Client: My target is a DUF2513 domain-containing protein: MKRTKRPPLMGEALRITKTIFDAFVEVSDEGATAVLPGDLVQHMREQNDPLGIWKIIGELNTLHELGLIRFDEESATWHLVAKSWDPTWSAQSN

The starting binder is this nanobody: QVQLVETGGGLVQPGGSLRLSCTASGFTVINHFMTWYRQAPGKQRELVAVITSGDGETNYTDSVRGRFTISRDNTKNMVYLQMNSLKPEDTAVYYCNVDLRASWGQGTQVTVSS

In silico complex, binder last:
């Protein structure tokens, strides 16, 4: 059975998570292509300090738990599931 | 299919060293971020170390920084965790992982005891 728990997104955390979602949309060409996770991590690191790796991992885990991206075990690539940010669960984070 | 197998755990005295190995198949480790996690009895699994794709930059949780070193061998498709100056608090089952994959292997037990 699919897990449906979602962490609440609050203020700055919401902004950061959306920023990484938007980067994933860009890297995947709006879902048209699979994403090599290393390429996404490298893309994000160009804009972060050394501690950004830990943060990037946490944000990707959040996107995965929200069902916005998925990992394909056959190809070992990431795929965009949702093409748009859903304001409904963002509003629930208040 | 992605598979990860952890080996190298064991019983060691405080101050000792161990080297854990993670054998990966179904993907190429250089293209992914690879991680080590650990889970002590009665605690949640925690991220210990990461090595990034490509250039191999590393980071660690504060409690192991300076004592543990994550590395990889791209020709063998393996990831390692060198653990030095071990403490009883490091006692846990250690797991490697790739890209936040939800599935976990059996892990390898590390026990640091007098």
């Amino acid at each position: 059975m699919k897990r449906t728990k979602r962490p609440p997104l609050m203020g700055e955390a919401l902004r950061i998570t959306k920023t990484i979602f938007d980067a994933f949309v860009e890297v995947s060409d709006e879902g048209a292509t699979a994403v090599l996770p290393g390429d996404l991590v490298q893309h994000m690191r160009e804009q972060n300090d050394p501690l950004g790796i830990w943060k990037i991992i946490g944000e990707l885990n959040t996107l995965h738990e929200l069902g916005l991206i998925r990992f394909d075990e056959e190809s070992a690539t990431w795929h965009l599931v949702a093409k748009s940010w859903d304001p409904t669960w963002s509003a629930q984070s208040n | 299919q992605v598979q990860l197998v952890e080996t190298g755990g064991g019983l060691v005295q405080p101050g000792g060293s161990l080297r854990l190995s993670c054998t990966a198949s179904g993907f190429t480790v250089i293209n992914h971020f690879m991680t080590w996690y650990r889970q002590a009895p009665g605690k949640q699994r925690e991220l210990v170390a990461v090595i990034t794709s490509g250039d191999g930059e590393t980071n660690y949780t504060d409690s192991v920084r300076g004592r543990f070193t994550i590395s990889r061998d791209n020709t063998k498709n393996m990831v390692y965790l060198q653990m030095n100056s071990l403490k009883p608090e490091d006692t846990a089952v250690y797991y490697c992982n790739v890209d936040l994959r939800a599935s976990w292997g059996q892990g390898t037990q590390v026990t640091v005891s007098s």

How does it sit?

Consultant: Binder F33, V50 and L100 cover a largely hydrophobic helical face that includes target I53, W54, I57 and L60. Binder R101 forms a salt bridge with target E73, and binder D55 and E57 pair with target R45. Numbering is sequential along each chain. All structures and binding changes here come from a model's assessment of the interface, not from measurement.

Client: What about N31T? In CDR1, N31 only grazes target P37 and G38.

Consultant: The variant is predicted to bind worse. It has no reliable pose, and those faint contacts don't explain the loss.

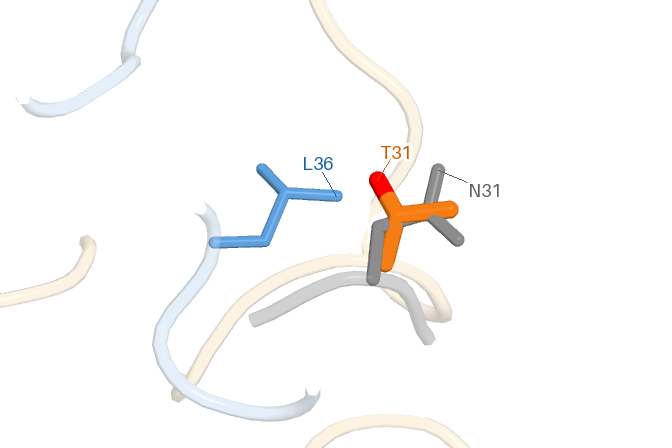
N31T near target L36, with the old side chain gray, the new one orange and target residues blue. Throughout, dashed lines are the polar contacts of just the one model drawn; the text follows the consensus of the predictions, so the two can differ.

Client: And F33R/N59S/D99H? F33 touches target V41, I57 and L60, N59 meets target W54, and D99 meets target P37, F71 and W78.

Consultant: Predicted affinity decreases, and placement is uncertain. Burying arginine among hydrophobic residues may be costly, but no edit is isolated.

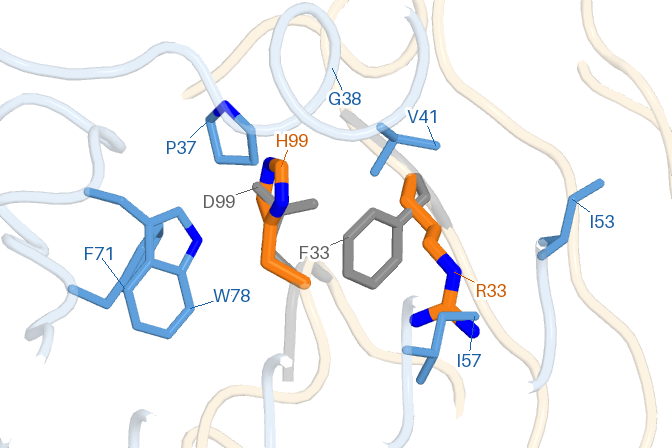
D99H and F33R laid onto the earlier pose, near target P37, I57 and W78.

Client: What does H32V do, where H32 rests against target A76?

Consultant: It makes binding less likely, by the model. No dependable pose emerges; perhaps the shorter, branched valine fits that spot less well.

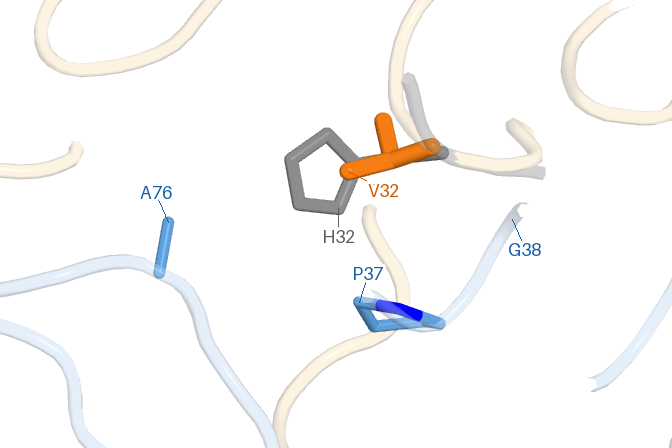
H32V laid onto the earlier pose, near target P37, G38 and A76.

Client: How about N31H/F33G/V50I? Besides those CDR1 sites, it changes V50 in CDR2, which touches target I53, W54 and I57.

Consultant: This variant is predicted to bind worse and cannot be placed reliably. Losing the ring at 33 is a plausible cause, though the other edits could contribute.

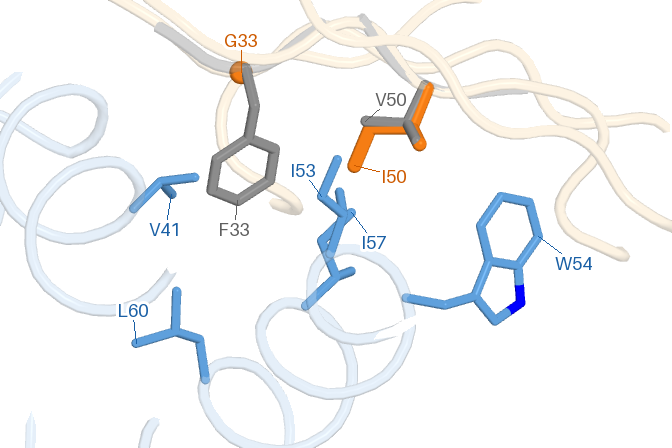
F33G and V50I laid onto the earlier pose, near target V41, I53, W54 and I57.

Client: In CDR3, D99 lies against target P37, F71 and W78. What happens with D99F?

Consultant: Predicted affinity increases, and this becomes the template, the design that further edits build on. F99 reaches target I57, L60, N61 and W78, and its backbone hydrogen-bonds to W78. Binder L100 shifts from target I57 to W78, and binder D55 loses its salt bridge. In this version of the loop, the ring probably suits the nonpolar surface better than a charge.

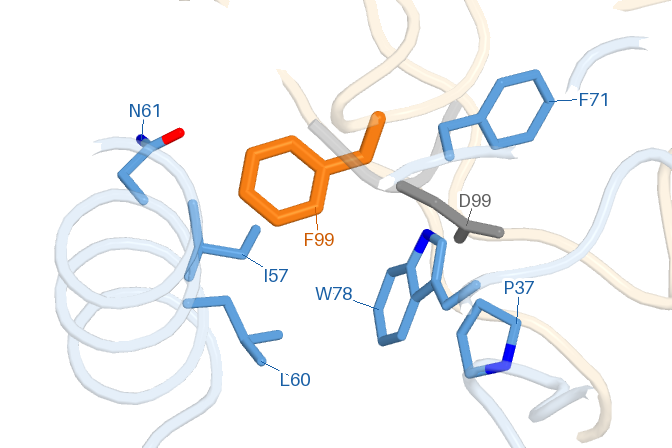
D99F among target I57, L60, N61 and W78.

Client: And F33S? That ring now contacts target P37, V41, I57 and W78.

Consultant: Binding is far less likely, by the model, with no trustworthy pose. A small polar serine presumably leaves that hydrophobic patch uncovered.

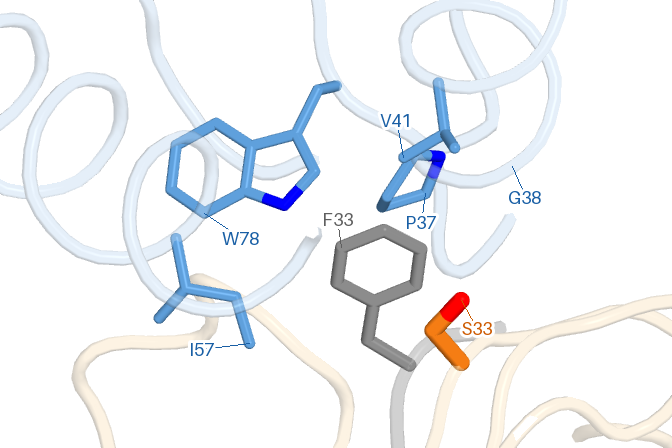
F33S near target P37, V41, I57 and W78.

Client: What about L100G, where leucine meets target N61, H64 and W78?

Consultant: It is predicted to bind far better and becomes the template. Glycine only brushes target F71 and W78, but the backbone of binder A102 gains a hydrogen bond to target E73, and binder V50 regains target I53. Less bulk or more flexibility may let CDR3 settle.

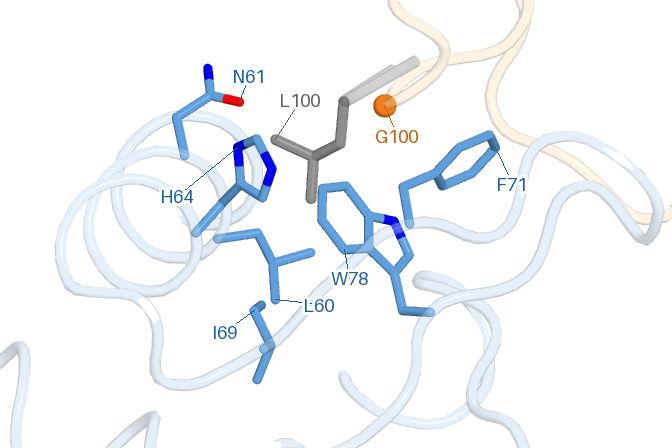
L100G near target N61, H64, F71 and W78.

Client: F99 now touches target P37, I57, L60, N61 and W78. How does F99M fare?

Consultant: Predicted affinity decreases. Methionine contacts target P37, I56 and I57, while binder F33 loses target P37 and I57. The flexible chain may disturb neighboring packing despite being hydrophobic.

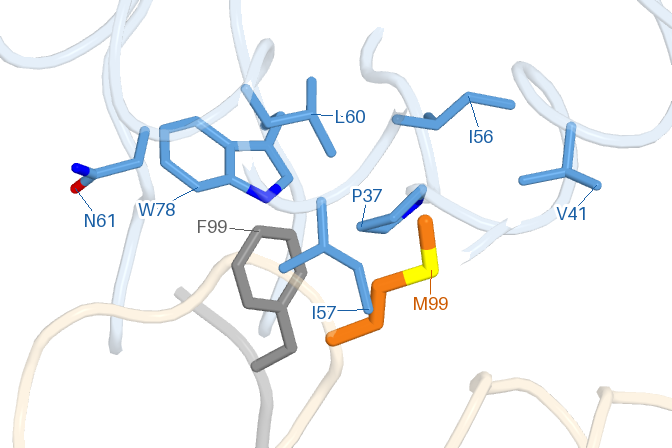
F99M among target P37, I56, I57, L60 and W78.

Client: And T52N, where the CDR2 threonine leans on target I53?

Consultant: The variant is predicted to bind worse. Asparagine keeps that contact and binder D55 recovers its salt bridge, but binder S103 loses a hydrogen bond to target E73. These mixed changes offer no clear explanation.

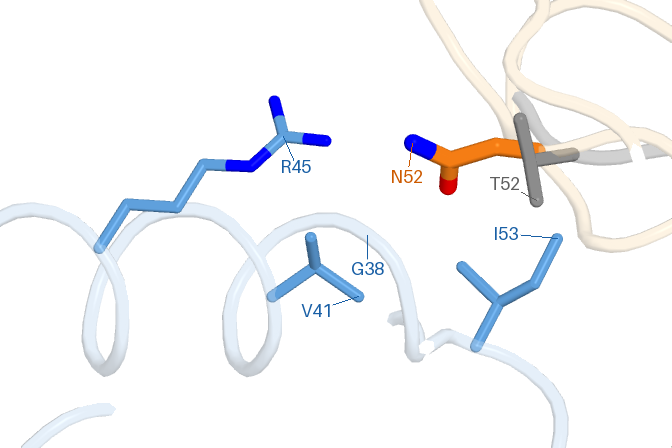
T52N near target V41, R45 and I53.

Client: What if F99D restores aspartate, removing the ring from target I57, L60 and their neighbors?

Consultant: Predicted affinity is about unchanged, and the template keeps F99. Aspartate touches target P37, with a backbone hydrogen bond to target W78. Binder V2 gains contacts with target E73 and A76, possibly offsetting losses elsewhere. The ring's advantage apparently depends on the surrounding loop, which now has G100.

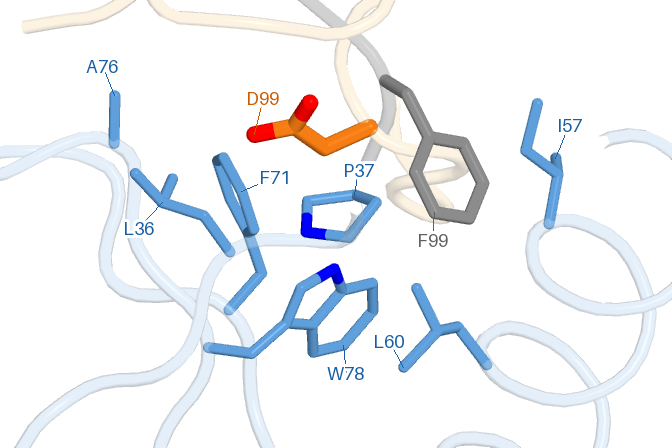
F99D near target P37, I57, L60 and W78.

Client: How about N31I/F33W/A102T? N31 skims target L36, F33 touches target P37 and I57, and A102's backbone bonds to target E73.

Consultant: This variant is more likely to bind, by the model, and all three edits enter the template. I31 rests against target L36, W33 spans target P37, V41, I53, I56 and I57, and T102 adds a hydrogen bond to target E73. Broader hydrophobic coverage and the added hydroxyl could both help, but their effects can't be separated.

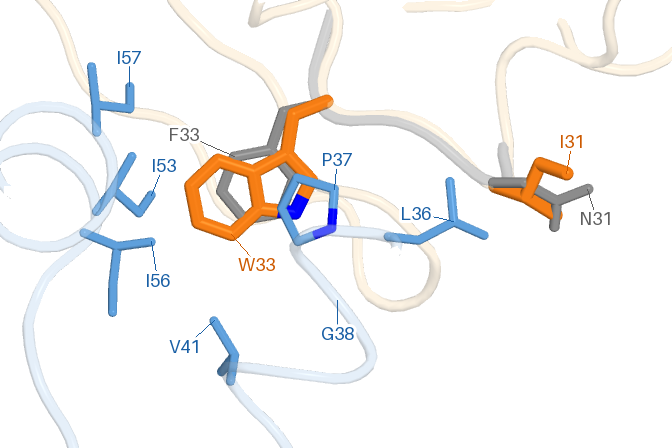
F33W and N31I near target L36, P37, V41, I53 and I57.

Client: And R101V? Arginine lies against target F71 and forms the salt bridge with E73.

Consultant: Predicted affinity decreases. Valine still meets target F71 but cannot pair with E73, and binder S103 loses its hydrogen bond there too. That acidic spot likely favors a positive partner.

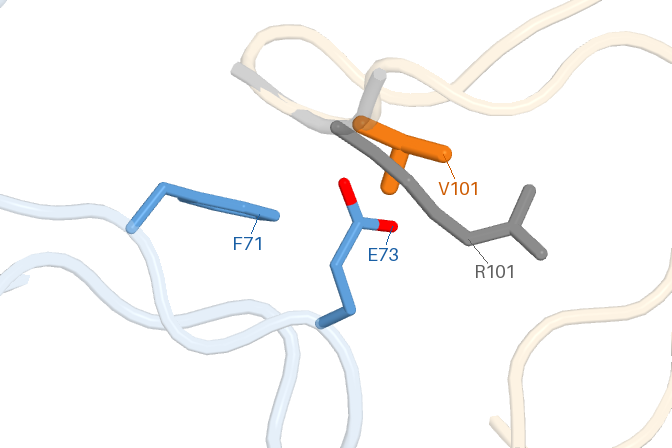
R101V beside target F71 and E73.

Client: What of W33F/F99N/G100F? W33 and F99 cover the patch around target P37 and I57, while G100 hardly reaches target F71 and W78.

Consultant: It is predicted to bind far worse. F33 loses target I56 and I57, N99 moves toward target F71 and A76, and F100 takes over target I57 and L60. Binder I31 and H32 lose contacts. The rearrangement may be costly, though no single edit can be blamed.

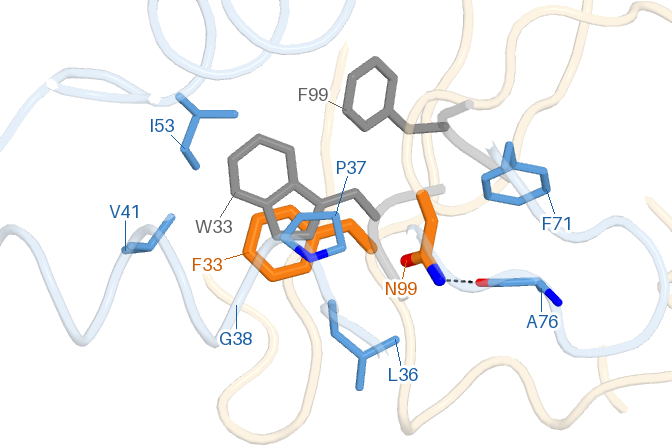
W33F and F99N near target P37, V41, F71 and A76.

Client: What does S53D change? Serine makes only glancing contact with target G38.

Consultant: Predicted affinity stays about level, so the template retains serine. Aspartate is equally peripheral, which may be why its charge is tolerated.

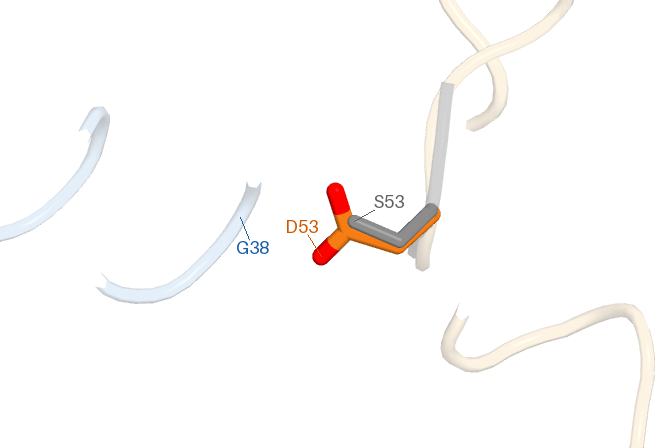
S53D beside target G38.

Client: And N59L/G100N/R101S? N59 touches target I53 and W54, G100 sits near target W78, and R101 pairs with target E73.

Consultant: By the model, binding becomes much less likely, and the pose is unresolved. Serine cannot keep the salt bridge and asparagine may crowd CDR3, but any of the three could matter.

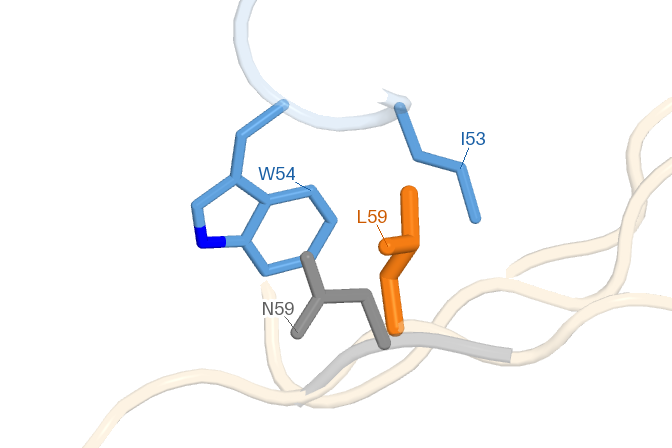
N59L laid onto the earlier pose, beside target I53 and W54.

Client: How about I31R, where isoleucine rests on target L36?

Consultant: It is predicted to bind about as well, and the template keeps I31. Arginine only grazes L36, suggesting that this contact contributes little.

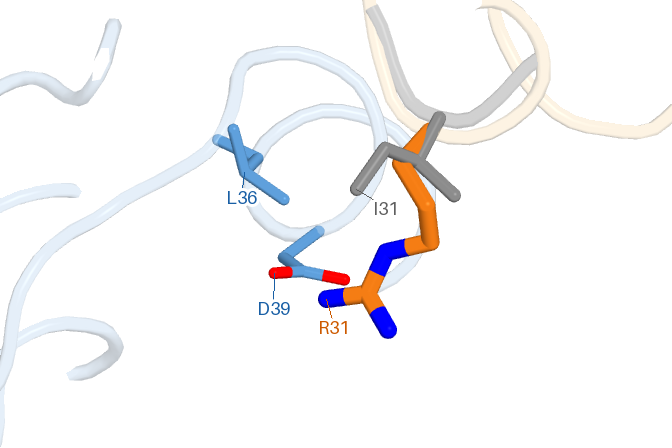
I31R near target L36 and D39.

Client: And N59F alone, at the contact with target I53 and W54?

Consultant: Predicted affinity decreases sharply. Phenylalanine touches both residues, but binder V50 and E57 lose target I53. The ring may push its neighbors away from the helix.

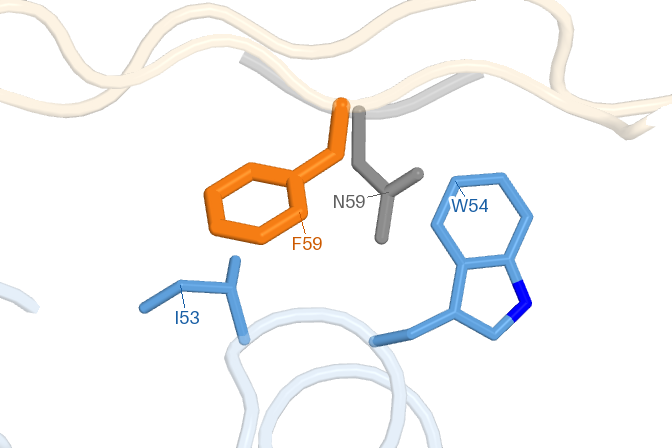
N59F beside target I53 and W54.

Client: Which design is best overall?

Consultant: The one carrying N31I/F33W/D99F/L100G/A102T. It is predicted to bind far better than the start, with moderate confidence in its interface: QVQLVETGGGLVQPGGSLRLSCTASGFTVIIHWMTWYRQAPGKQRELVAVITSGDGETNYTDSVRGRFTISRDNTKNMVYLQMNSLKPEDTAVYYCNVFGRTSWGQGTQVTVSS

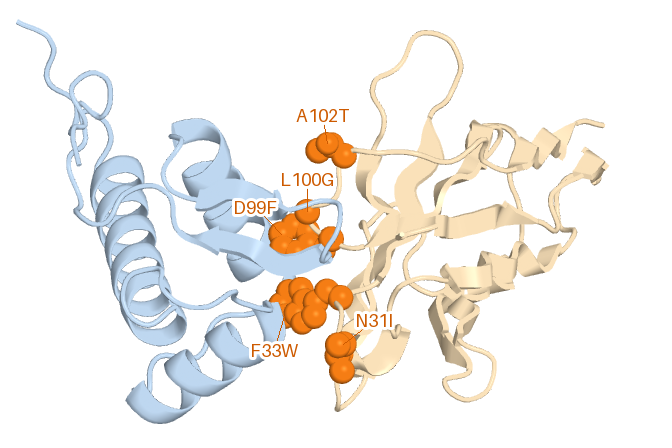
The final complex, with the target pale blue, the binder pale orange and side chains that differ from the start as orange spheres.

Client: What does this target want from a binder?

Consultant: The predictions favor a large aromatic at binder position 33, over target P37, V41 and I57, and glycine at binder position 100. Binder F99 extends the coverage to target L60 and W78, although aspartate does about as well beside G100. Target E73 favors arginine at binder position 101, with hydrogen bonds from T102 and S103. Binder H32, T52 and N59 are best kept, while position 31 tolerates arginine and 53 aspartate.

They argue against a small polar residue at 33, leucine's bulk at 100, losing the charge at 101, threonine at 31, methionine at 99 and phenylalanine at 59. Even against a hydrophobic face, a larger side chain seems useful only where it leaves room for its neighbors.